Target, a LysR substrate-binding domain-containing protein from Bacillota: MFQRDKKTGLVLTEVGKEILLLARQMMSIESKIFQIANRENNLLGGTVKIGSFPAASTMILSRAIALFKKKYPFVSIELIEGTSNEVKKWVEDRVVDFGIGISPFNGYEFKLLIQDKMVGITTKKHTSSEIINLKTQQDNLVFCKSGQETAISQTLKDYKIYFDKSFIVQNAETVISMVQNHVGMGVISEFVLSSIPHNLKICEIDPLIEMEIGLIAHSFDELTPVATEFVNVIKNYQFE

Starting nanobody, numbered sequentially along the chain: EVQLVESGGGLVQAGGSLRLSCVASGITLSGNALAWYRQPPGNERDWVATIFSRYKIYADSVKGRFTVSRDNAKNTLYLQMNSLEPEDTATYYCWDQTNNIWGQGTLVTVSS

Backbone model:
């Protein structure tokens, strides 16, 4: 199940990864059986494990958790935060019941919640233009480290756009602070930006970089009763 | 200083309509996540609607009857409330979620 590796110590073999995935699936099925049995007594309990990225936690899950806990006070909620790529991996490995992530998620079930795009942020003194052309842009660019980097990277490769003057930071708040201090122009998700206070000018970018934010799972039909109820709370938010 | 001010509340009969306004001063609403909450008498403050960019999200209890909108030129958030029911009686608050700033509320009373 494990083998020694001079660089990393103990690592999981391919056989070990396969066994671990099956073991997690068995645990999920066991939890589902207990929850179905307990539903007869109106004592729905158990745990919902959710993978998310910080903006989705702020903008979507905080309200959903509040609504859910009023209805199901005995259910435990475990929230794990990371990048969209980390959330995808946690769903694939059955570490969480479901997640919120950024498309694409090939081979798994995806439920669209929000159509998102990348935008530029700048000070009013930095530019008067409402459109930032990434091909002709000469200033420093500031990006947030996240799963959104994959969508940006692919678009940049497709348009043959190369940046010698870029900063990749972990937090969106750092992007905002660096832009406010004239380090450069920020390129950030519109959805993420809406979750953080700022006074910066928001500009469109060219080329347009779009992405989808949604629920991801192995199969929504295979979720435990409590995880299904949580997903239903989110889906009943009826995004227009 | 930064301020959100609600108006447009009042007494209305069941089945009637009201439009609430929330005017911001000292802050620009454009690009922010904005919401309406309501607090029924003797109860907790409940979420009603959120607007973010072009996306509008509603609580189930108000979907199809209420419409959230904003006018960036007027720096104003709106809540159009149609087909009002006695259960809609509450103090309505606007919230700039991005900046975590609340208004002081406007009372809506729906009579049977």
């Amino acid at each position: 199940m494990f083998q020694r590796d001079k660089k990393t110590g103990l690592v999981l073999t391919e056989v070990g990864k396969e066994i671990l995935l099956l073991a997690r699936q068995m645990m999920s099925i066991e939890s589902k059986i207990f929850q179905i049995a307990n539903r007869e007594n109106n004592l729905l309990g158990g745990t919902v494990k959710i993978g998310s990225f910080p903006a989705a936690s702020t903008m979507i899950l905080s309200r959903a958790i509040a609504l859910f806990k009023k209805k199901y006070p005995f259910v435990s909620i475990e929230l794990i935060e990371g990048t969209s790529n980390e959330v995808k991996k946690w769903v694939e490995d059955r570490v969480v019941d479901f997640g919120i992530g950024i498309s694409p998620f090939n081979g798994y079930e995806f439920k669209l919640l929000i159509q998102d795009k990348m935008v530029g942020i700048t000070t009013k003194k930095h530019t008067s233009s409402e459109i930032i052309n990434l091909k002709t842009q000469q200033d420093n660019l500031v990006f947030c480290k996240s799963g959104q980097e994959t969508a940006i990277s692919q678009t940049l490769k497709d348009y043959k756009i190369y940046f010698d003057k870029s900063f990749i930071v972990q937090n969106a708040e750092t992007v905002i602070s660096m832009v406010q201090n004239h380090v450069g122009m920020g390129v950030i998700s519109e959805f993420v930006l809406s979750s953080i206070p700022h006074n910066l000018k928001i500009c469109e970018i060219d080329p347009l970089i779009e992405m989808e934010i949604g629920l991801i799972a192995h199969s929504f039909d295979e979720l435990t009763p409590v995880a299904t109820e949580f997903v239903n709370v989110i889906k009943n938010y009826q995004f227009e | 200083e930064v301020q959100l001010v609600e108006s447009g509340g009042g007494l209305v009969q069941a089945g009637g309509s009201l439009r609430l306004s929330c005017v911001a001063s000292g802050i620009t609403l454009s690009g922010n996540a904005l919401a309406w909450y309501r607090q029924p008498p003797g109860n907790e403050r409940d979420w009603v609607a959120t607007i973010f960019s072009r996306y509008k999200i509603y609580a189930d209890s108000v979907k199809g009857r209420f419409t959230v909108s904003r006018d960036n030129a007027k720096n104003t958030l709106y809540l159009q409330m149609n087909s009002l029911e006695p259960e809609d009686t509450a103090t309505y608050y606007c919230w700039d979620q991005t900046n975590n700033i609340w208004g002081q509320g406007t009372l809506v009373t729906v009579s049977s």

All structures and binding effects described here are predicted by a model, and none is an experimental measurement.

## Round 1: T50Y, F52Y, S53L

The CDR2 mutations T50Y, F52Y and S53L are computed to be strongly unfavorable relative to the starting design, which remains the incumbent. In that design, binder Phe52 rests against target Phe191 and Ser194, Ser53 lies against target Glu190, and Thr50 grazes target Arg63. The variant cannot be placed reliably on the target. All three side chains grow, so crowding is plausible, but no single mutation can be blamed.

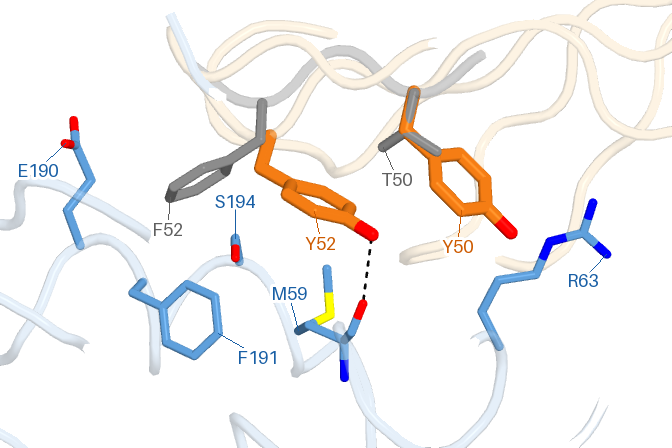
Binder mutations F52Y and T50Y, with old side chains in gray, new ones in orange, and target Met59, Arg63, Glu190, Phe191 and Ser194 in blue. In every panel, a dashed line is a polar contact in that particular model; some don't hold up in repeat predictions, and the text doesn't count them.

## Round 2: R54Y, Y58P

With R54Y and Y58P in CDR2, the design is far inferior by the score and is set aside. The original contacts are marginal: binder Arg54 with target Gln115 and Glu240, and binder Tyr58 with target Asn236. Their loss hardly explains why no dependable binding mode emerges. Proline restricts the backbone and removes an amide hydrogen, so it may distort this segment.

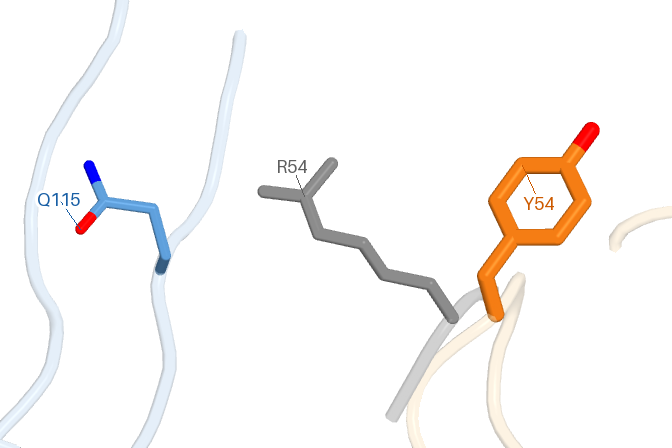
R54Y near target Gln115, with the variant overlaid on the incumbent's pose.

## Round 3: Y55F, I57F, T98S

Combining Y55F and I57F in CDR2 with T98S in CDR3 is computed to be highly unfavorable, and the incumbent stands. Binder Tyr55 contacts target Ile114 and Gln115, hydrogen bonding to the latter's backbone, while Ile57 sits against target Tyr237 and Phe239. Binder Thr98 bonds to the backbone of target Ser194 and touches Ile196 and Pro197. The variant's placement is too uncertain to assign contacts. A ring at position 57 may be too bulky beside the target's aromatics, though that mutation is not tested alone.

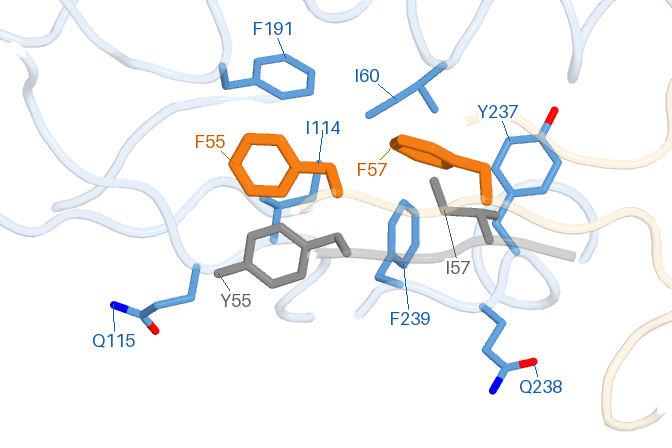
Y55F and I57F among target residues including Ile114, Gln115, Tyr237 and Phe239.

## Round 4: Y55Q, K56R, Q97I

The variant carrying Y55Q, K56R and Q97I is markedly inferior by the score and is dropped. In the incumbent, Lys56 shares a main-chain hydrogen bond with target Glu240, and CDR3 Gln97 bonds to target Arg63. No credible complex is predicted for the variant. Isoleucine cannot make a side-chain hydrogen bond, and glutamine lacks the ring that Tyr55 lays against target Ile114, so either loss could contribute.

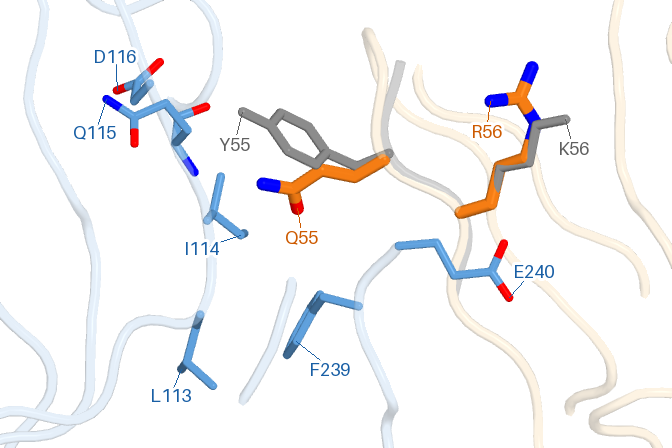
Y55Q and K56R superimposed on the incumbent's pose, near target Ile114, Gln115, Phe239 and Glu240.

## Round 5: T50Y, N99P

Pairing T50Y with N99P in CDR3 is computed to be very unfavorable, and neither is kept. Binder Thr50 and Asn99 only brush target Arg63 and Pro197, respectively, and the variant has no well-defined binding mode. Together with round 1, this suggests limited room at position 50, although the proline could also disturb CDR3.

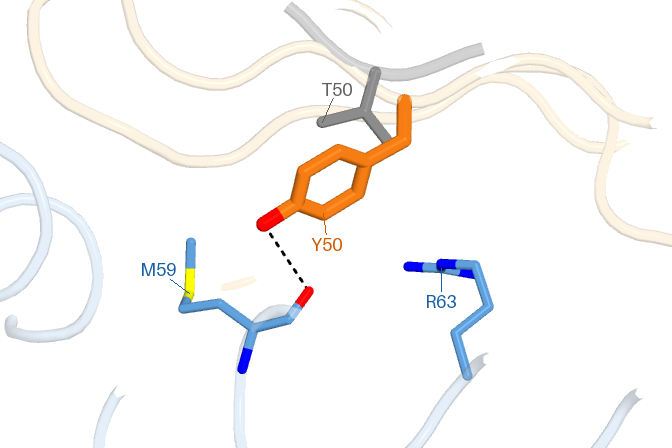
T50Y beside target Met59 and Arg63.

## Round 6: Y55F, I57L

Together, Y55F and I57L are computed to be roughly neutral, leaving the incumbent in place. Binder Phe55 keeps target Ile114 but loses Gln115, and Leu57 keeps target Tyr237 but loses Phe239. Elsewhere, binder Tyr37 gains a hydrogen bond to target Arg63, while binder Trp47 and Tyr58 pick up target Leu67 and Gln238, respectively. The gains and losses may cancel.

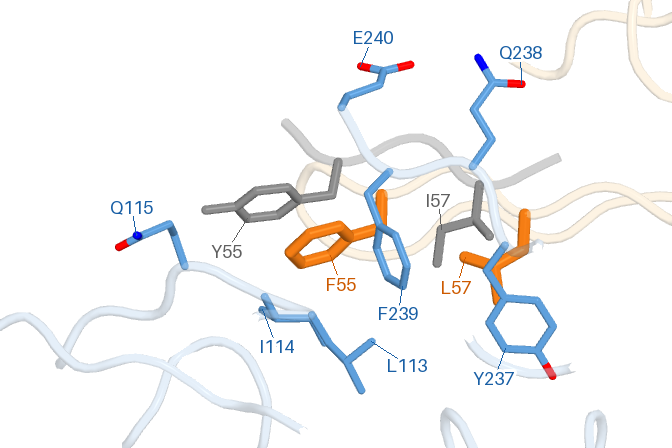
Y55F and I57L with target residues including Ile114, Gln115, Tyr237 and Phe239.

## Round 7: S30D, G31T, T98I

S30D and G31T in CDR1, with T98I in CDR3, give a design that is superior by the score and becomes the incumbent. Binder Ile98 gives up the hydrogen bond to target Ser194 but covers Ser195 as well as Ile196 and Pro197. Position 30 has no persistent contact before or after, and position 31 trades slight contacts with target Ser194 and Ile202 for one with His198.

Binder Tyr58 gains packing and a main-chain hydrogen bond with target Gln238, while Tyr55 gains a bond to target Glu190 and loses its packing against Gln115. The benefit may therefore be partly indirect.

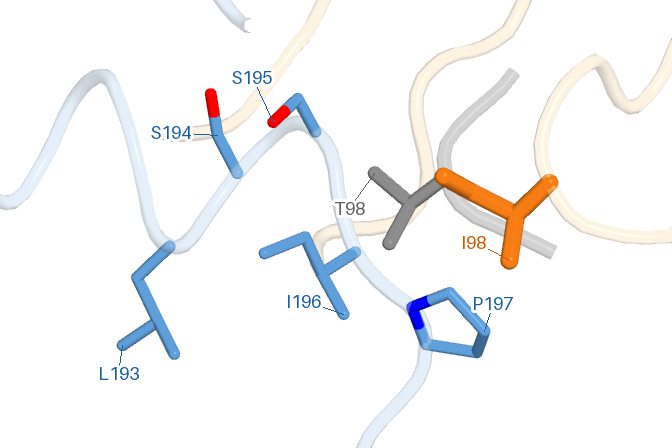
T98I alongside the target segment from Leu193 to Pro197.

## Round 8: Y55F

On its own, Y55F is computed to be favorable and is carried forward. Binder Tyr55 hydrogen bonds to target Glu190 and the Gln115 backbone. Phe55 forfeits both bonds, but keeps target Ile114 and now packs against Glu190, Phe191 and Ser194. Binder Thr31 and Ser53 gain hydrogen bonds to the target's His198 backbone and Ser194, respectively, while Ile98 loses target Ser195.

Broader ring packing appears to outweigh the hydroxyl at this partly nonpolar site. That packing is absent in round 6, and neither earlier Phe55 variant improves, so the benefit probably depends on the surrounding sequence.

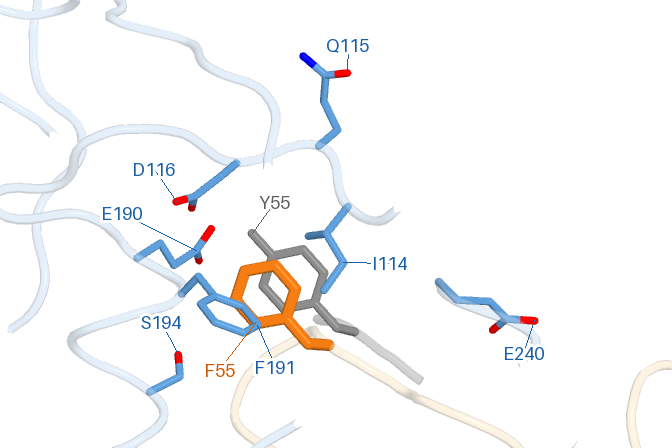
Y55F amid target residues including Ile114, Gln115, Glu190, Phe191 and Ser194.

## Round 9: T31F, F52Y, I57R

The set T31F, F52Y and I57R is far inferior by the score, so the incumbent holds. Before mutation, binder Thr31 bonds to target His198, Phe52 contacts target Met59, Phe191 and Ser194, and Ile57 meets target Tyr237 and Phe239. Afterward, the binder has no reliable placement. Adding a hydroxyl and a charge to largely hydrophobic contacts may be costly, though the bulk of Phe31 cannot be excluded.

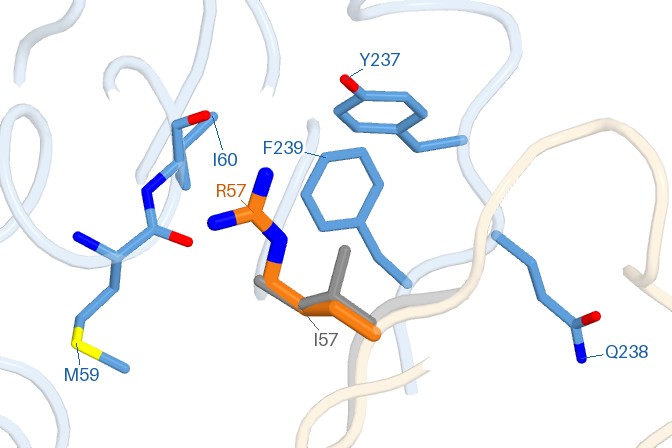
I57R laid onto the incumbent's pose, near target Met59, Ile60, Tyr237 and Phe239.

## Round 10: T31G, I98T

The reversions T31G and I98T are computed to be favorable, giving a new incumbent that differs from the start only by S30D and Y55F. Binder Gly31 loses the bond to target His198, Thr98 touches target Pro197 just as isoleucine does, and binder Ala33 loses target Met59. These contacts do not explain the improvement.

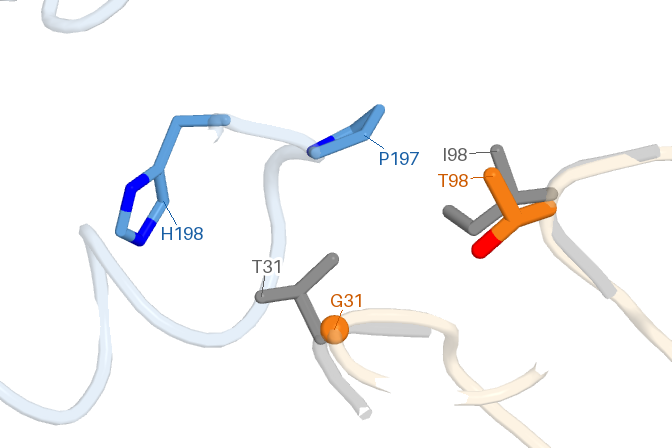
I98T and T31G with target Pro197 and His198.

## Round 11: A35E, Y58Q

By the score, A35E in CDR1 with Y58Q in CDR2 is greatly inferior, and both are discarded. Binder Glu35 forms a salt bridge with target Arg63, which alanine scarcely reaches. Gln58 still hydrogen bonds to target Gln238, but lacks tyrosine's main-chain pairing there and its packing against Gln238 and Glu240.

Binder Thr50 and Ser53 lose hydrogen bonds to target Arg63 and Ser194, and Arg54 leaves target Glu190 and nears the like-charged Lys117. These changes apparently outweigh the salt bridge and the new contacts of binder Ala33 and Tyr37 with target Met59 and Arg63.

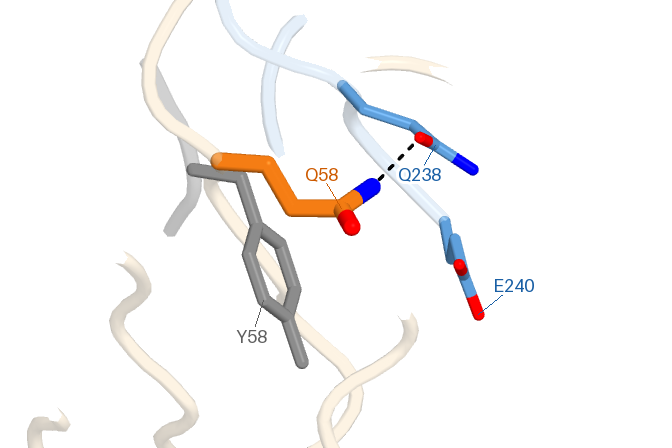
Y58Q next to target Gln238 and Glu240.

## Round 12: F55I, Y58F, T98V

Introducing F55I, Y58F and T98V is computed to be strongly unfavorable, and the incumbent is retained. Binder Ile55 keeps target Ile114 and reaches Phe239, but loses Glu190, Phe191 and Ser194. Phe58 retains only its packing against target Gln238, while Val98 adds target Ile196. Among other changes, binder Asp46 loses its salt bridge to target Lys70, and Trp47 loses target Tyr237. Altered CDR2 packing may shift the whole binder, though the individual effects are unresolved.

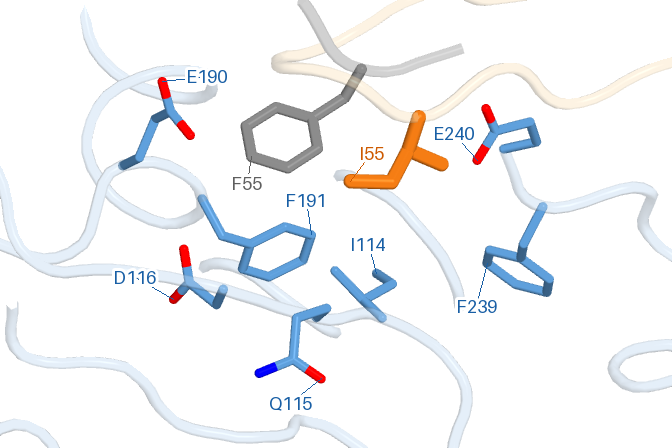
F55I with target residues including Ile114, Glu190, Phe191 and Phe239.

## Round 13: T50A, S53G, T98S

A design with T50A, S53G and T98S is superior by the score and replaces the incumbent. Binder Ala50 and Gly53 exchange hydrogen bonds to target Arg63 and Ser194 for glancing contacts. Ser98 stays against target Pro197, and binder Ala33 regains target Met59. All three side chains shrink, which may let the surfaces fit more closely, but the credit belongs to the set.

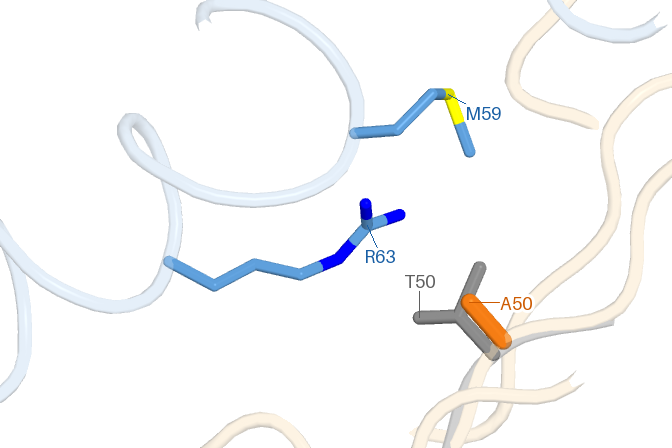
T50A beside target Met59 and Arg63.

## Round 14: F55N, A59W

The CDR2 pair F55N and A59W is computed to be highly unfavorable and is not adopted. Binder Asn55 replaces the ring's broad packing with a hydrogen bond to the target's Gln115 backbone. Trp59 reaches target Leu67, Val233 and Tyr237, where alanine only skims Tyr237. Binder Arg54 switches its salt bridge from target Glu190 to Glu210 and loses its bond to Gln115. Losing the ring is a plausible cause, although tryptophan could also displace the binder.

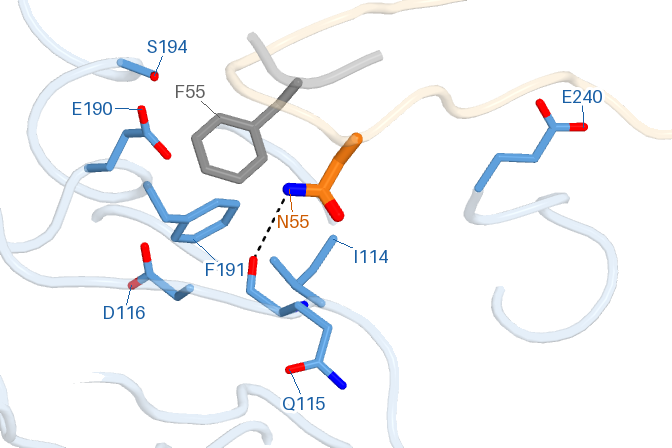
F55N among target residues including Ile114, Gln115, Glu190, Phe191 and Ser194.

## Final design and target preferences

The best design comes from round 13. It carries S30D, T50A, S53G, Y55F and T98S, is far superior to the start by the score, and has a confidently predicted interface.

Final sequence: EVQLVESGGGLVQAGGSLRLSCVASGITLDGNALAWYRQPPGNERDWVAAIFGRFKIYADSVKGRFTVSRDNAKNTLYLQMNSLEPEDTATYYCWDQSNNIWGQGTLVTVSS

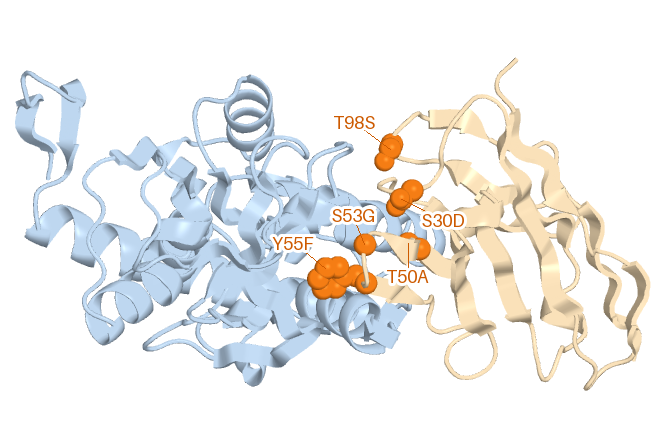
The whole final complex, with the target in pale blue, the binder in pale orange and side chains that differ from the start as orange spheres.

The predictions favor an interface centered on CDR2. Binder Phe52 and Phe55 lay nonpolar rings across target Met59, Ile114, Glu190, Phe191 and Ser194, and aliphatic Ile57 meets target Tyr237 and Phe239. Binder Lys56 and Tyr58 pair through their backbones with target Glu240 and Gln238, with the tyrosine adding packing. Around this core, binder Arg54 and Asp46 form salt bridges with target Glu190 and Lys70, and binder Trp47 and Gln97 engage target Arg63. Small side chains are favored at binder positions 31, 50, 53 and 98.

The predictions argue against bulk at binder positions 50 and 53, tyrosine at 52, a nonaromatic residue at 55, a ring or positive charge at 57, replacement of Tyr58, and proline at 99. Each of these cautions rests on combined mutations, since only Y55F is tested alone. Overall, close fit and preserved packing appear to matter more for predicted binding than additional side-chain hydrogen bonds.